# Mutating a nanobody against glutaredoxin-related protein 5

The starting design was a 123-residue nanobody modelled against mitochondrial glutaredoxin-related protein 5 from Tylenchina. Every structure and binding effect here came from prediction rather than a lab test.

Target: MLKSKLFSSSFIASITHKKSNFNFFHCSGRLLLEDVLKERIENFVKSAPVTVFMKGTQTEPMCGFSRNVKLILDLHRIPFKDFNVLEDEKIREGIKEFSDWPTIPQVYVNGKFVGGADIFMQMHKDGEIHKFFDAEGIPSRFSDKFEKTEG

Starting nanobody: QVQLQESGGGLVQAGGSLRLSCAASGQTFSIAIMGWFRQAPGKEREFVALIVSIGDVTYYADSVQGRFTISRDNAETTVYLQMNSLKPEDTAVYYCAAESWSNRSYRLAFDYWGQGTQVTVSS

This is the structural model for those sequences.
């Protein structure tokens, strides 16, 4: 019975330690929520060759910066999958931490962050868009392999 | 709807210069690209140059690269083609064309076309 009582005292200490583990699990719950959010973002950026976190959608952009990114991609006939951050505040704030970039829109190519509206506009003005997408293996309208026809 | 009107064609000696103009009217806010094509007698129409309304990015056919310059008047929807060092093989009817933002064609299948202006380069 001595061994049983010592085991009972260790068991009570284990229960108290498990109560601390319950509190730790609540803190781990916050880490789990961050991991779930990160996984959602990673799954989205991997879901298509080009993905864009934007305000609004590609059919109805809700800010000028998001509209400019959409227009440049459309001009180059680069298909993309959009995510409307106005419908998910957790993603809107989480994507900024994920990319270490403070603004929307955010453009991802082959799972890698490329830039926001200002970077994309500058690449467009410098004639670098088609070169960048050629290097990524993504067909675009004005690439070296672009087929020119009259309407 | 968009209407395009070319001007500036004519007769010029080889080595000379000529400037074509294309004035766009109507729903000009919808224009994404303006450009120039040309067609010599008995030949298919061929691409010459284009300018994108966002950022004024330009593209040229190899046969005119370095000799022709496309530009746009920011105050109006007028596009110019400055043609320098003209050769007899540049003789053609030059057509202005425009593509709207709603056009989804991958190829340069422009939505609107002008009537054309004759350019003749004599030796």
């Amino acid at each position: 019975m001595l061994k049983s009582k010592l085991f009972s005292s260790s068991f009570i200490a284990s229960i108290t330690h498990k109560k601390s583990n319950f509190n730790f699990f609540h803190c781990s719950g916050r880490l789990l929520l961050e991991d779930v959010l990160k996984e959602r973002i990673e799954n989205f950026v991997k879901s298509a060759p080009v993905t864009v976190f934007m305000k609004g959608t590609q059919t109805e952009p809700m800010c000028g910066f998001s509209r400019n990114v959409k227009l440049i991609l459309d001009l180059h006939r680069i298909p993309f999958k959009d995510f409307n951050v106005l419908e998910d505040e957790k993603i809107r704030e989480g994507i900024k931490e994920f990319s270490d970039w403070p603004t929307i829109p955010q453009v991802y190519v082959n799972g890698k962050f490329v830039g926001g509206a200002d970077i994309f506009m500058q690449m467009h003005k410098d004639g670098e868009i088609h070169k960048f997408f050629d290097a990524e293996g993504i067909p675009s309208r004005f690439s070296d392999k672009f087929e020119k026809t009259e309407g | 709807q968009v209407q395009l009107q070319e001007s500036g064609g004519g007769l010029v000696q080889a080595g000379g210069s000529l400037r074509l103009s294309c004035a766009a009217s109507g729903q000009t806010f919808s224009i994404a690209i303006m450009g120039w094509f040309r067609q010599a007698p008995g030949k298919e129409r061929e691409f010459v140059a284009l300018i994108v309304s966002i950022g004024d990015v330009t593209y040229y056919a190899d046969s005119v690269q370095g000799r022709f310059t496309i530009s746009r008047d920011n105050a109006e929807t007028t596009v110019y083609l400055q043609m320098n060092s003209l050769k007899p093989e540049d003789t053609a009817v030059y057509y202005c064309a425009a593509e709207s933002w709603s056009n989804r064609s991958y190829r340069l299948a422009f939505d609107y076309w002008g009537q054309g202006t004759q350019v003749t380069v004599s030796s």

Residues are numbered sequentially along each chain, not by an antibody scheme.

The nanobody sat across two target helices and neighbouring loops. I33 in CDR1 and V52 in CDR2 rested on target L75. Also in CDR2, I54 lay against target L71, M121 and H124, and V57 against H124 and K125.

In CDR3, W101 covered target L71, while E99 formed salt bridges with target R77 and R141. The backbone of N103 and S105 hydrogen-bonded to R77, and that of Y106 and R107 to R141. The Y106 ring lay against both arginines and target S140.

## I33→Y

The way I see it, I33→Y in CDR1 was a large predicted loss for binding. Isoleucine had rested on target L75, whereas the tyrosine variant could not be docked with confidence. The longer, rigid ring may not have fitted there.

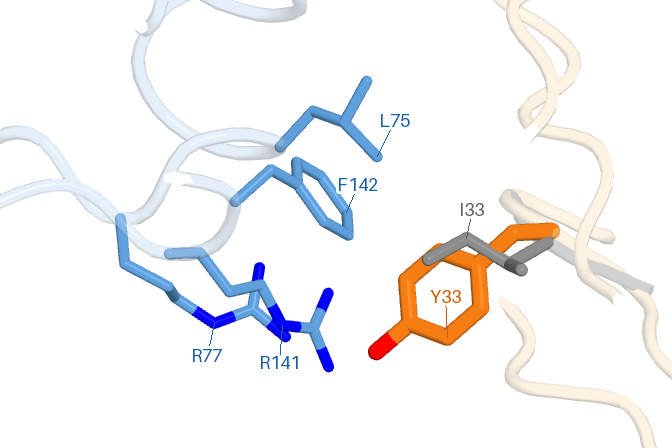
I33→Y, laid onto the earlier pose near target L75, R77, R141 and F142, with the old side chain gray, the new one orange and target residues blue. Only one of the repeated predictions is pictured each time, with dashes for its possible hydrogen bonds; the text goes by what most predictions agree on, which may be fewer bonds.

## V57→S and Y106→N

With V57→S and Y106→N in place, the target was predicted to be engaged worse than by the current lead, still the starting design. S57 hydrogen-bonded to the backbone of target H124 but let go of K125. N106 only grazed R77 and R141 and lost tyrosine's hydrogen bonds. Arginines pack well against aromatic faces, so losing the ring was a plausible cost, though neither mutation was tried alone.

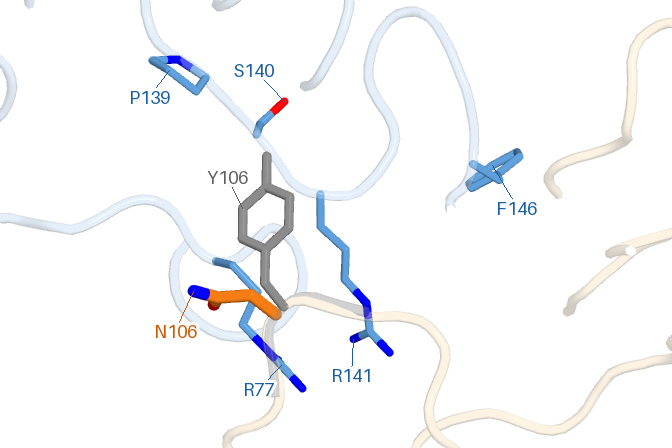
Y106→N beside target R77, S140 and R141.

## R104→K and Y106→W

The modelled interaction benefited from R104→K and Y106→W in CDR3. R104 had merely brushed target R77, while K104 made a backbone hydrogen bond to it. W106 gave up the hydrogen bond to target S140 but kept tyrosine's packing and reached P139. Binder S105 also gained a backbone bond to R141. Together, the pair seemed to seat the loop more snugly, and this became the current lead.

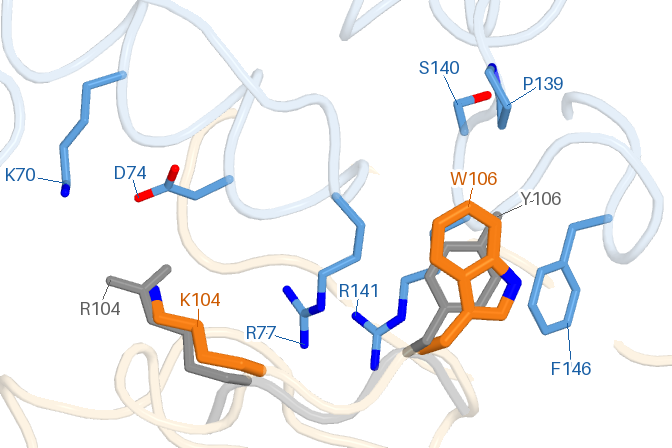
Y106→W and R104→K near target D74, R77, P139 and R141.

## V57→Y and N103→L

The V57→Y and N103→L substitutions sharply reduced predicted affinity. V57 had touched target H124 and K125, and N103's backbone had bonded to R77, but the variant had no reliable pose. That left no contacts to show which mutation was responsible.

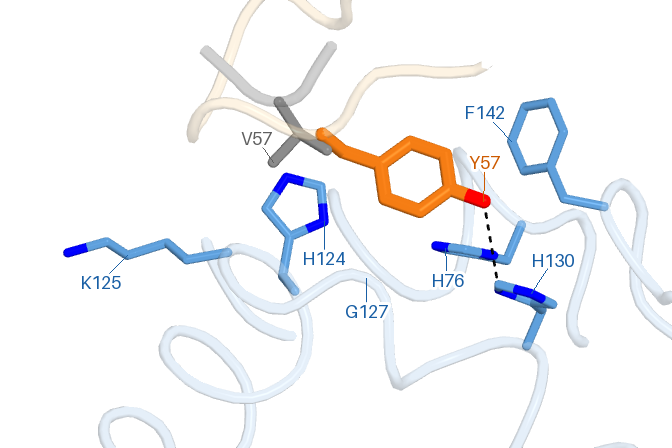
V57→Y near target H76, H124, K125 and F142.

## L50→A and S105→K

The variant with L50→A and S105→K showed greatly reduced binding in the model. A50 in CDR2 lost leucine's faint touch on target F146. K105 kept the backbone bond to R77 but not the one to R141. A long, positive side chain may have been unwelcome so near the target's arginines.

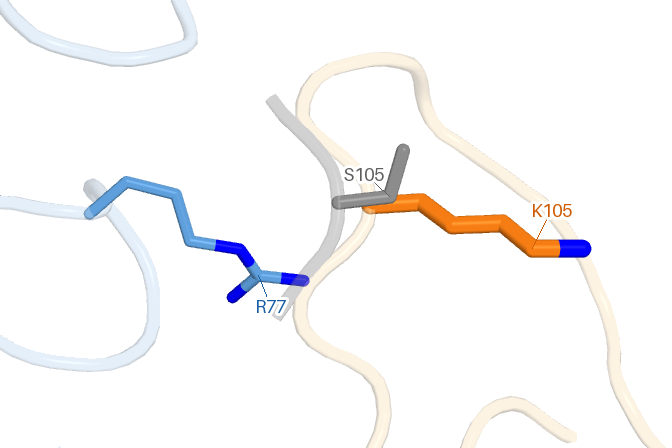
S105→K beside target R77.

## K104→R, W106→Y, L108→P and A109→S

The variant combining K104→R, W106→Y, L108→P and A109→S behaved as a badly compromised binder in the prediction. R104 swapped the backbone bond to target R77 for a salt bridge with D74, close to the like-charged K70. Y106 held only R77, P108 kept F146 but lost F142, and S109 newly brushed R141.

The pose shifted, and binder I54 left target N68 and I72. R104 and Y106 had both been in the starting design, so I suspect proline, which restricts the backbone, though it was not isolated.

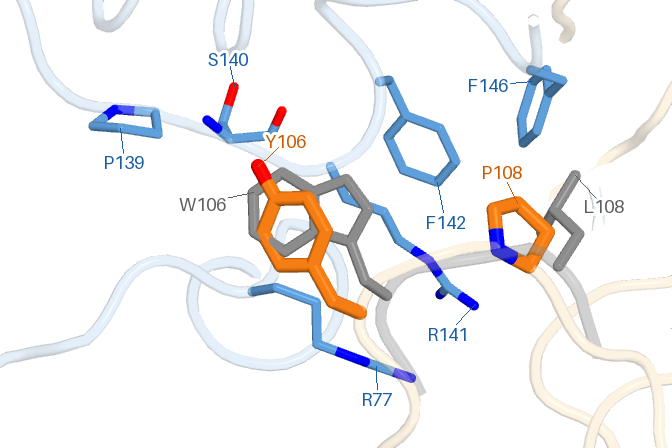
W106→Y and L108→P near target R77, R141, F142 and F146.

## F29→S

As I read it, F29→S was a non-event for predicted binding. Neither side chain at this CDR1 position made lasting contact with the target, and the current lead stayed.

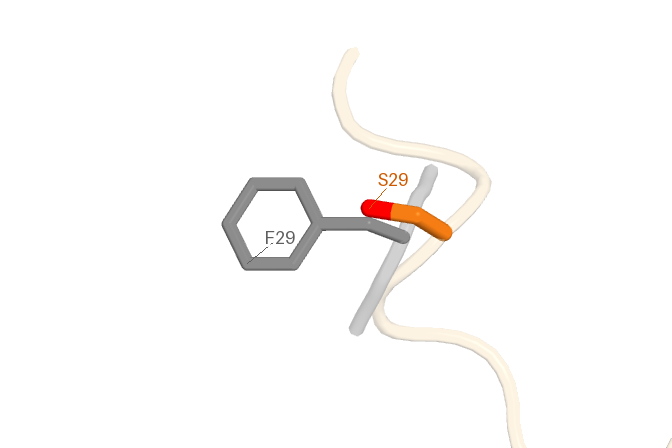
F29→S, with no target residue close enough to draw.

## F29→S, V52→A, V57→P and A109→S

With F29→S, V52→A, V57→P and A109→S in place, the target was engaged better in the model. Positions 29 and 109 stayed off the target. A52 loosened valine's contact with L75, and P57 kept the packing on H124 and K125. Binder I33 and Y59 gained contact with target F142.

A smaller residue at 52 and a stiffer one at 57 may have let the surfaces settle together. All four mutations were carried into the new lead.

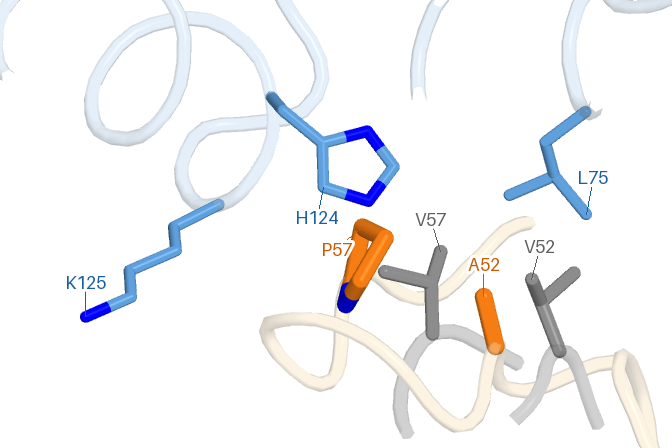
V57→P and V52→A beside target L75, H124 and K125.

## W101→Y and W106→V

The predicted interaction suffered heavily with W101→Y and W106→V. Y101 reached target L71 but no longer L75. V106 only skimmed R77 and R141, where tryptophan had spanned these plus P139 and S140. Binder K104, S105 and R107 lost backbone bonds to the arginines, and new packing by R107 and L108 did not compensate. The large rings probably helped brace CDR3.

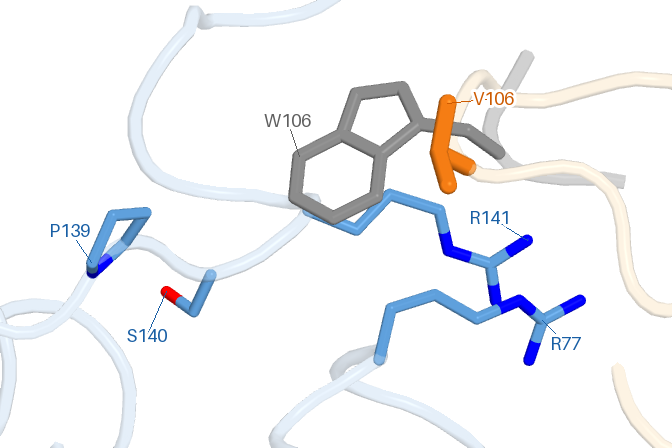
W106→V beside target R77, P139, S140 and R141.

## A52→S and S105→L

The A52→S and S105→L substitutions cut computed affinity steeply. Like alanine, S52 touched target L75 only lightly, and it also grazed L71. L105 kept the backbone bond to R77 but lost R141, just as lysine had, hinting that bulk mattered here regardless of charge. The pose moved, taking binder I33 off target L75 and F142, and I54 off M121.

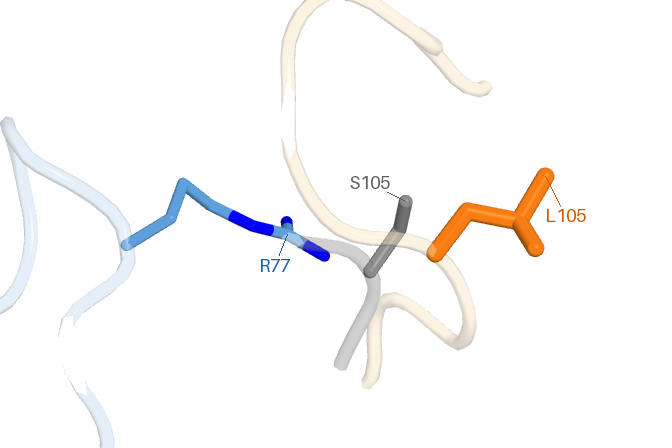
S105→L beside target R77, with the old binder laid onto the new pose.

## K104→N

The K104→N variant showed reduced predicted binding. Lysine's backbone bond to target R77 dwindled to a glancing contact. Since that bond used the main chain, the side chain probably acted indirectly, by influencing how the loop sat.

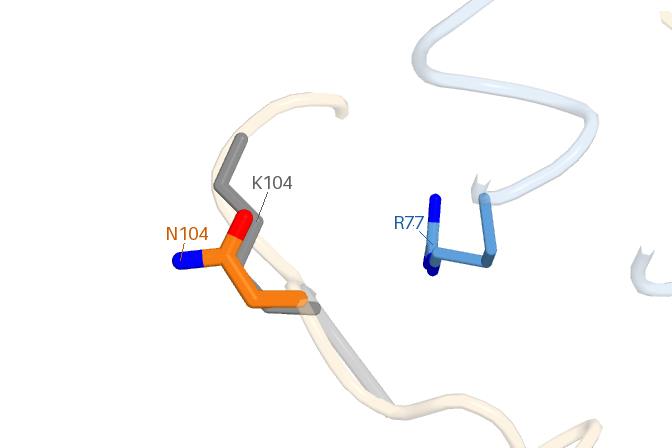
K104→N beside target R77.

## L50→M

Variant L50→M behaved in the model as roughly equivalent to the current lead. Flexible methionine settled against target F142, which leucine had only brushed, but binder I33 lost its own contact with F142. The apparent trade was not carried forward.

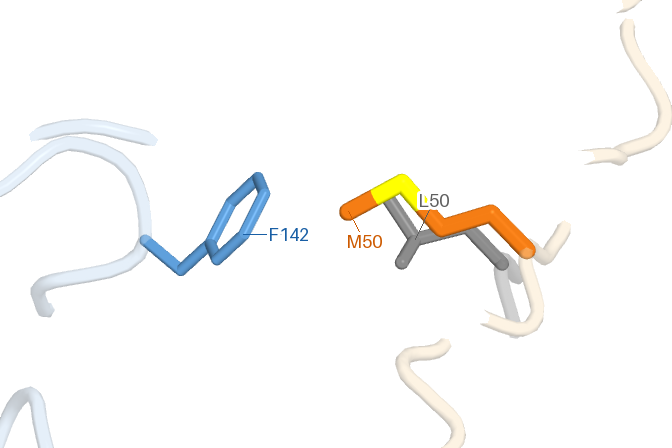
L50→M beside target F142.

## S53→T

To my eye, S53→T in CDR2 was a gain for predicted binding. Neither residue touched the target consistently, so the contacts did not explain it. Threonine's branched side chain might have steadied the loop next to binder I54. This became the current lead.

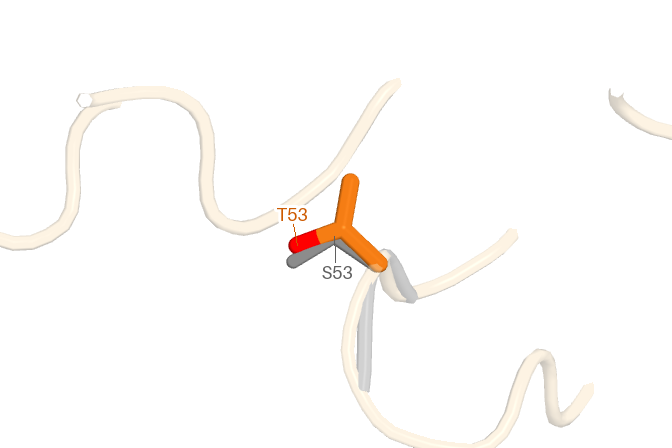
S53→T, with no target residue near enough to show.

## P57→Y, K104→W, W106→F and R107→T

With P57→Y, K104→W, W106→F and R107→T in place, modelled engagement was worse than for the current lead. Y57 kept target H124 and traded K125 for H76 and F142, so tyrosine here did not always prevent docking. W104 lay against D74 instead of bonding to R77.

F106 held both arginines but lost P139 and F146, and T107 kept its backbone bond to R141 but lost T149. Binder I54 also stopped packing on H124, and W101 on L75, so the cost may have been spread widely.

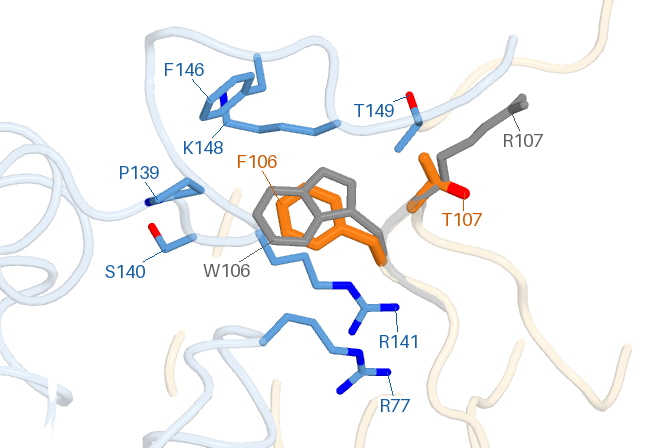
W106→F and R107→T near target R77, P139, R141, F146 and T149.

## N103→S, K104→R, L108→T and S109→Y

The computed interaction suffered greatly with N103→S, K104→R, L108→T and S109→Y. Positions 103 and 104 both lost their backbone bonds to target R77, with R104 again pairing with D74. T108 lost leucine's contact with K148, and Y109 reached E150 where serine had grazed T149. Binder S105 lost its bond to R141. New contacts, including Y59's with target H76, apparently could not replace the hold on the arginines.

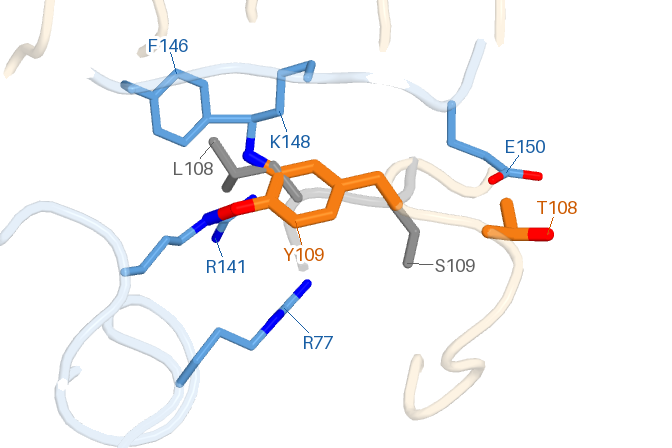
L108→T and S109→Y near target R141, K148 and E150, with the old binder laid onto the new pose.

## P57→G, E99→R, R107→Y and S109→D

The P57→G, E99→R, R107→Y and S109→D substitutions drastically lowered predicted affinity. No trustworthy pose emerged to compare with P57's contacts on target H124 and K125, or those of R107 and S109 around T149. E99→R was my main suspect, because it put a positive charge where glutamate had paired with target R77 and R141, but it was never tried alone.

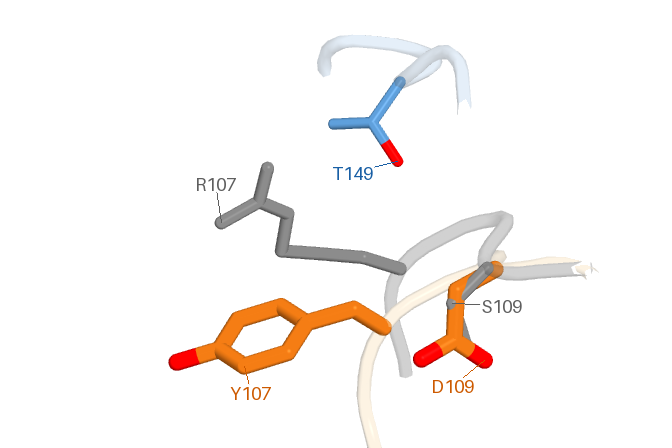
R107→Y and S109→D near target T149, with the variant laid onto the earlier pose.

## I54→Q, G55→P, P57→M and W106→F

The variant with I54→Q, G55→P, P57→M and W106→F showed much weaker modelled binding, and its pose shifted. I54 had lain against target N68, L71, M121 and H124, while polar Q54 made only a backbone bond to R67. P55 and M57 moved from around H124 and K125 toward L71, and F106 lost R141 and F146. Binder I33 and W101 both left L75. Losing a hydrophobic anchor while reshaping the turn may have unseated CDR2.

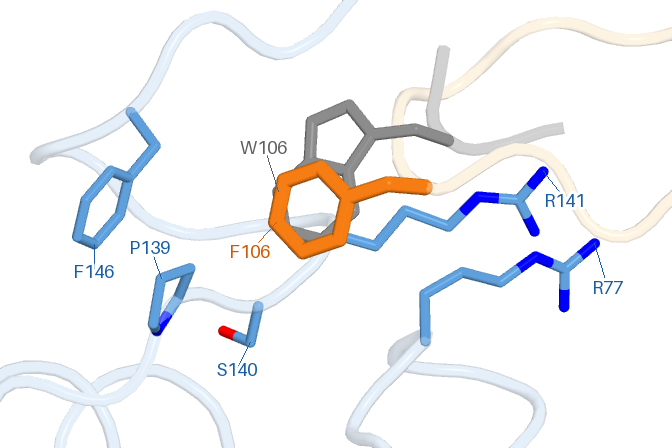
W106→F beside target R77, P139, S140, R141 and F146.

## What this target wants

The best design was the lead established by S53→T, carrying F29→S, V52→A, S53→T, V57→P, R104→K, Y106→W and A109→S. It was predicted to bind far better than the start, with a confidently modelled interface.

Final nanobody: QVQLQESGGGLVQAGGSLRLSCAASGQTSSIAIMGWFRQAPGKEREFVALIATIGDPTYYADSVQGRFTISRDNAETTVYLQMNSLKPEDTAVYYCAAESWSNKSWRLSFDYWGQGTQVTVSS

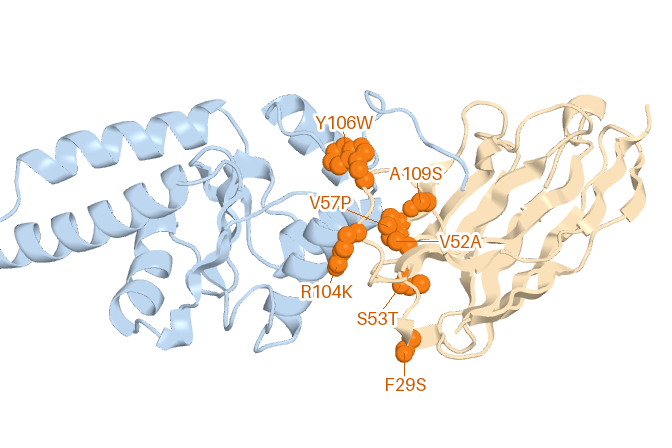
The final complex, with the target pale blue, the binder pale orange and side chains that differ from the start as orange spheres.

On the target's helices, the predictions favored hydrophobic cover: binder I33 on L75, W101 across L71 and L75, I54 against N68, L71, M121 and H124, and compact P57 on H124 and K125. L50 and Y59 covered target F142. Threonine was preferred to serine at binder position 53, despite making no steady contact.

Around target R77 and R141, they favored an acidic E99 and a CDR3 backbone positioned to hydrogen-bond from residues 103 to 107. That went with lysine at 104, a small serine at 105 and tryptophan's broad ring at 106. Many of these preferences were inferred from combined mutations.

The predictions argued most directly against tyrosine at 33 and asparagine at 104. More tentatively, they disfavored a polar residue at 54, a positive charge at 99, bulk at 105, a smaller side chain at 106, and new peripheral contacts gained at the expense of the bonds to the target's arginines.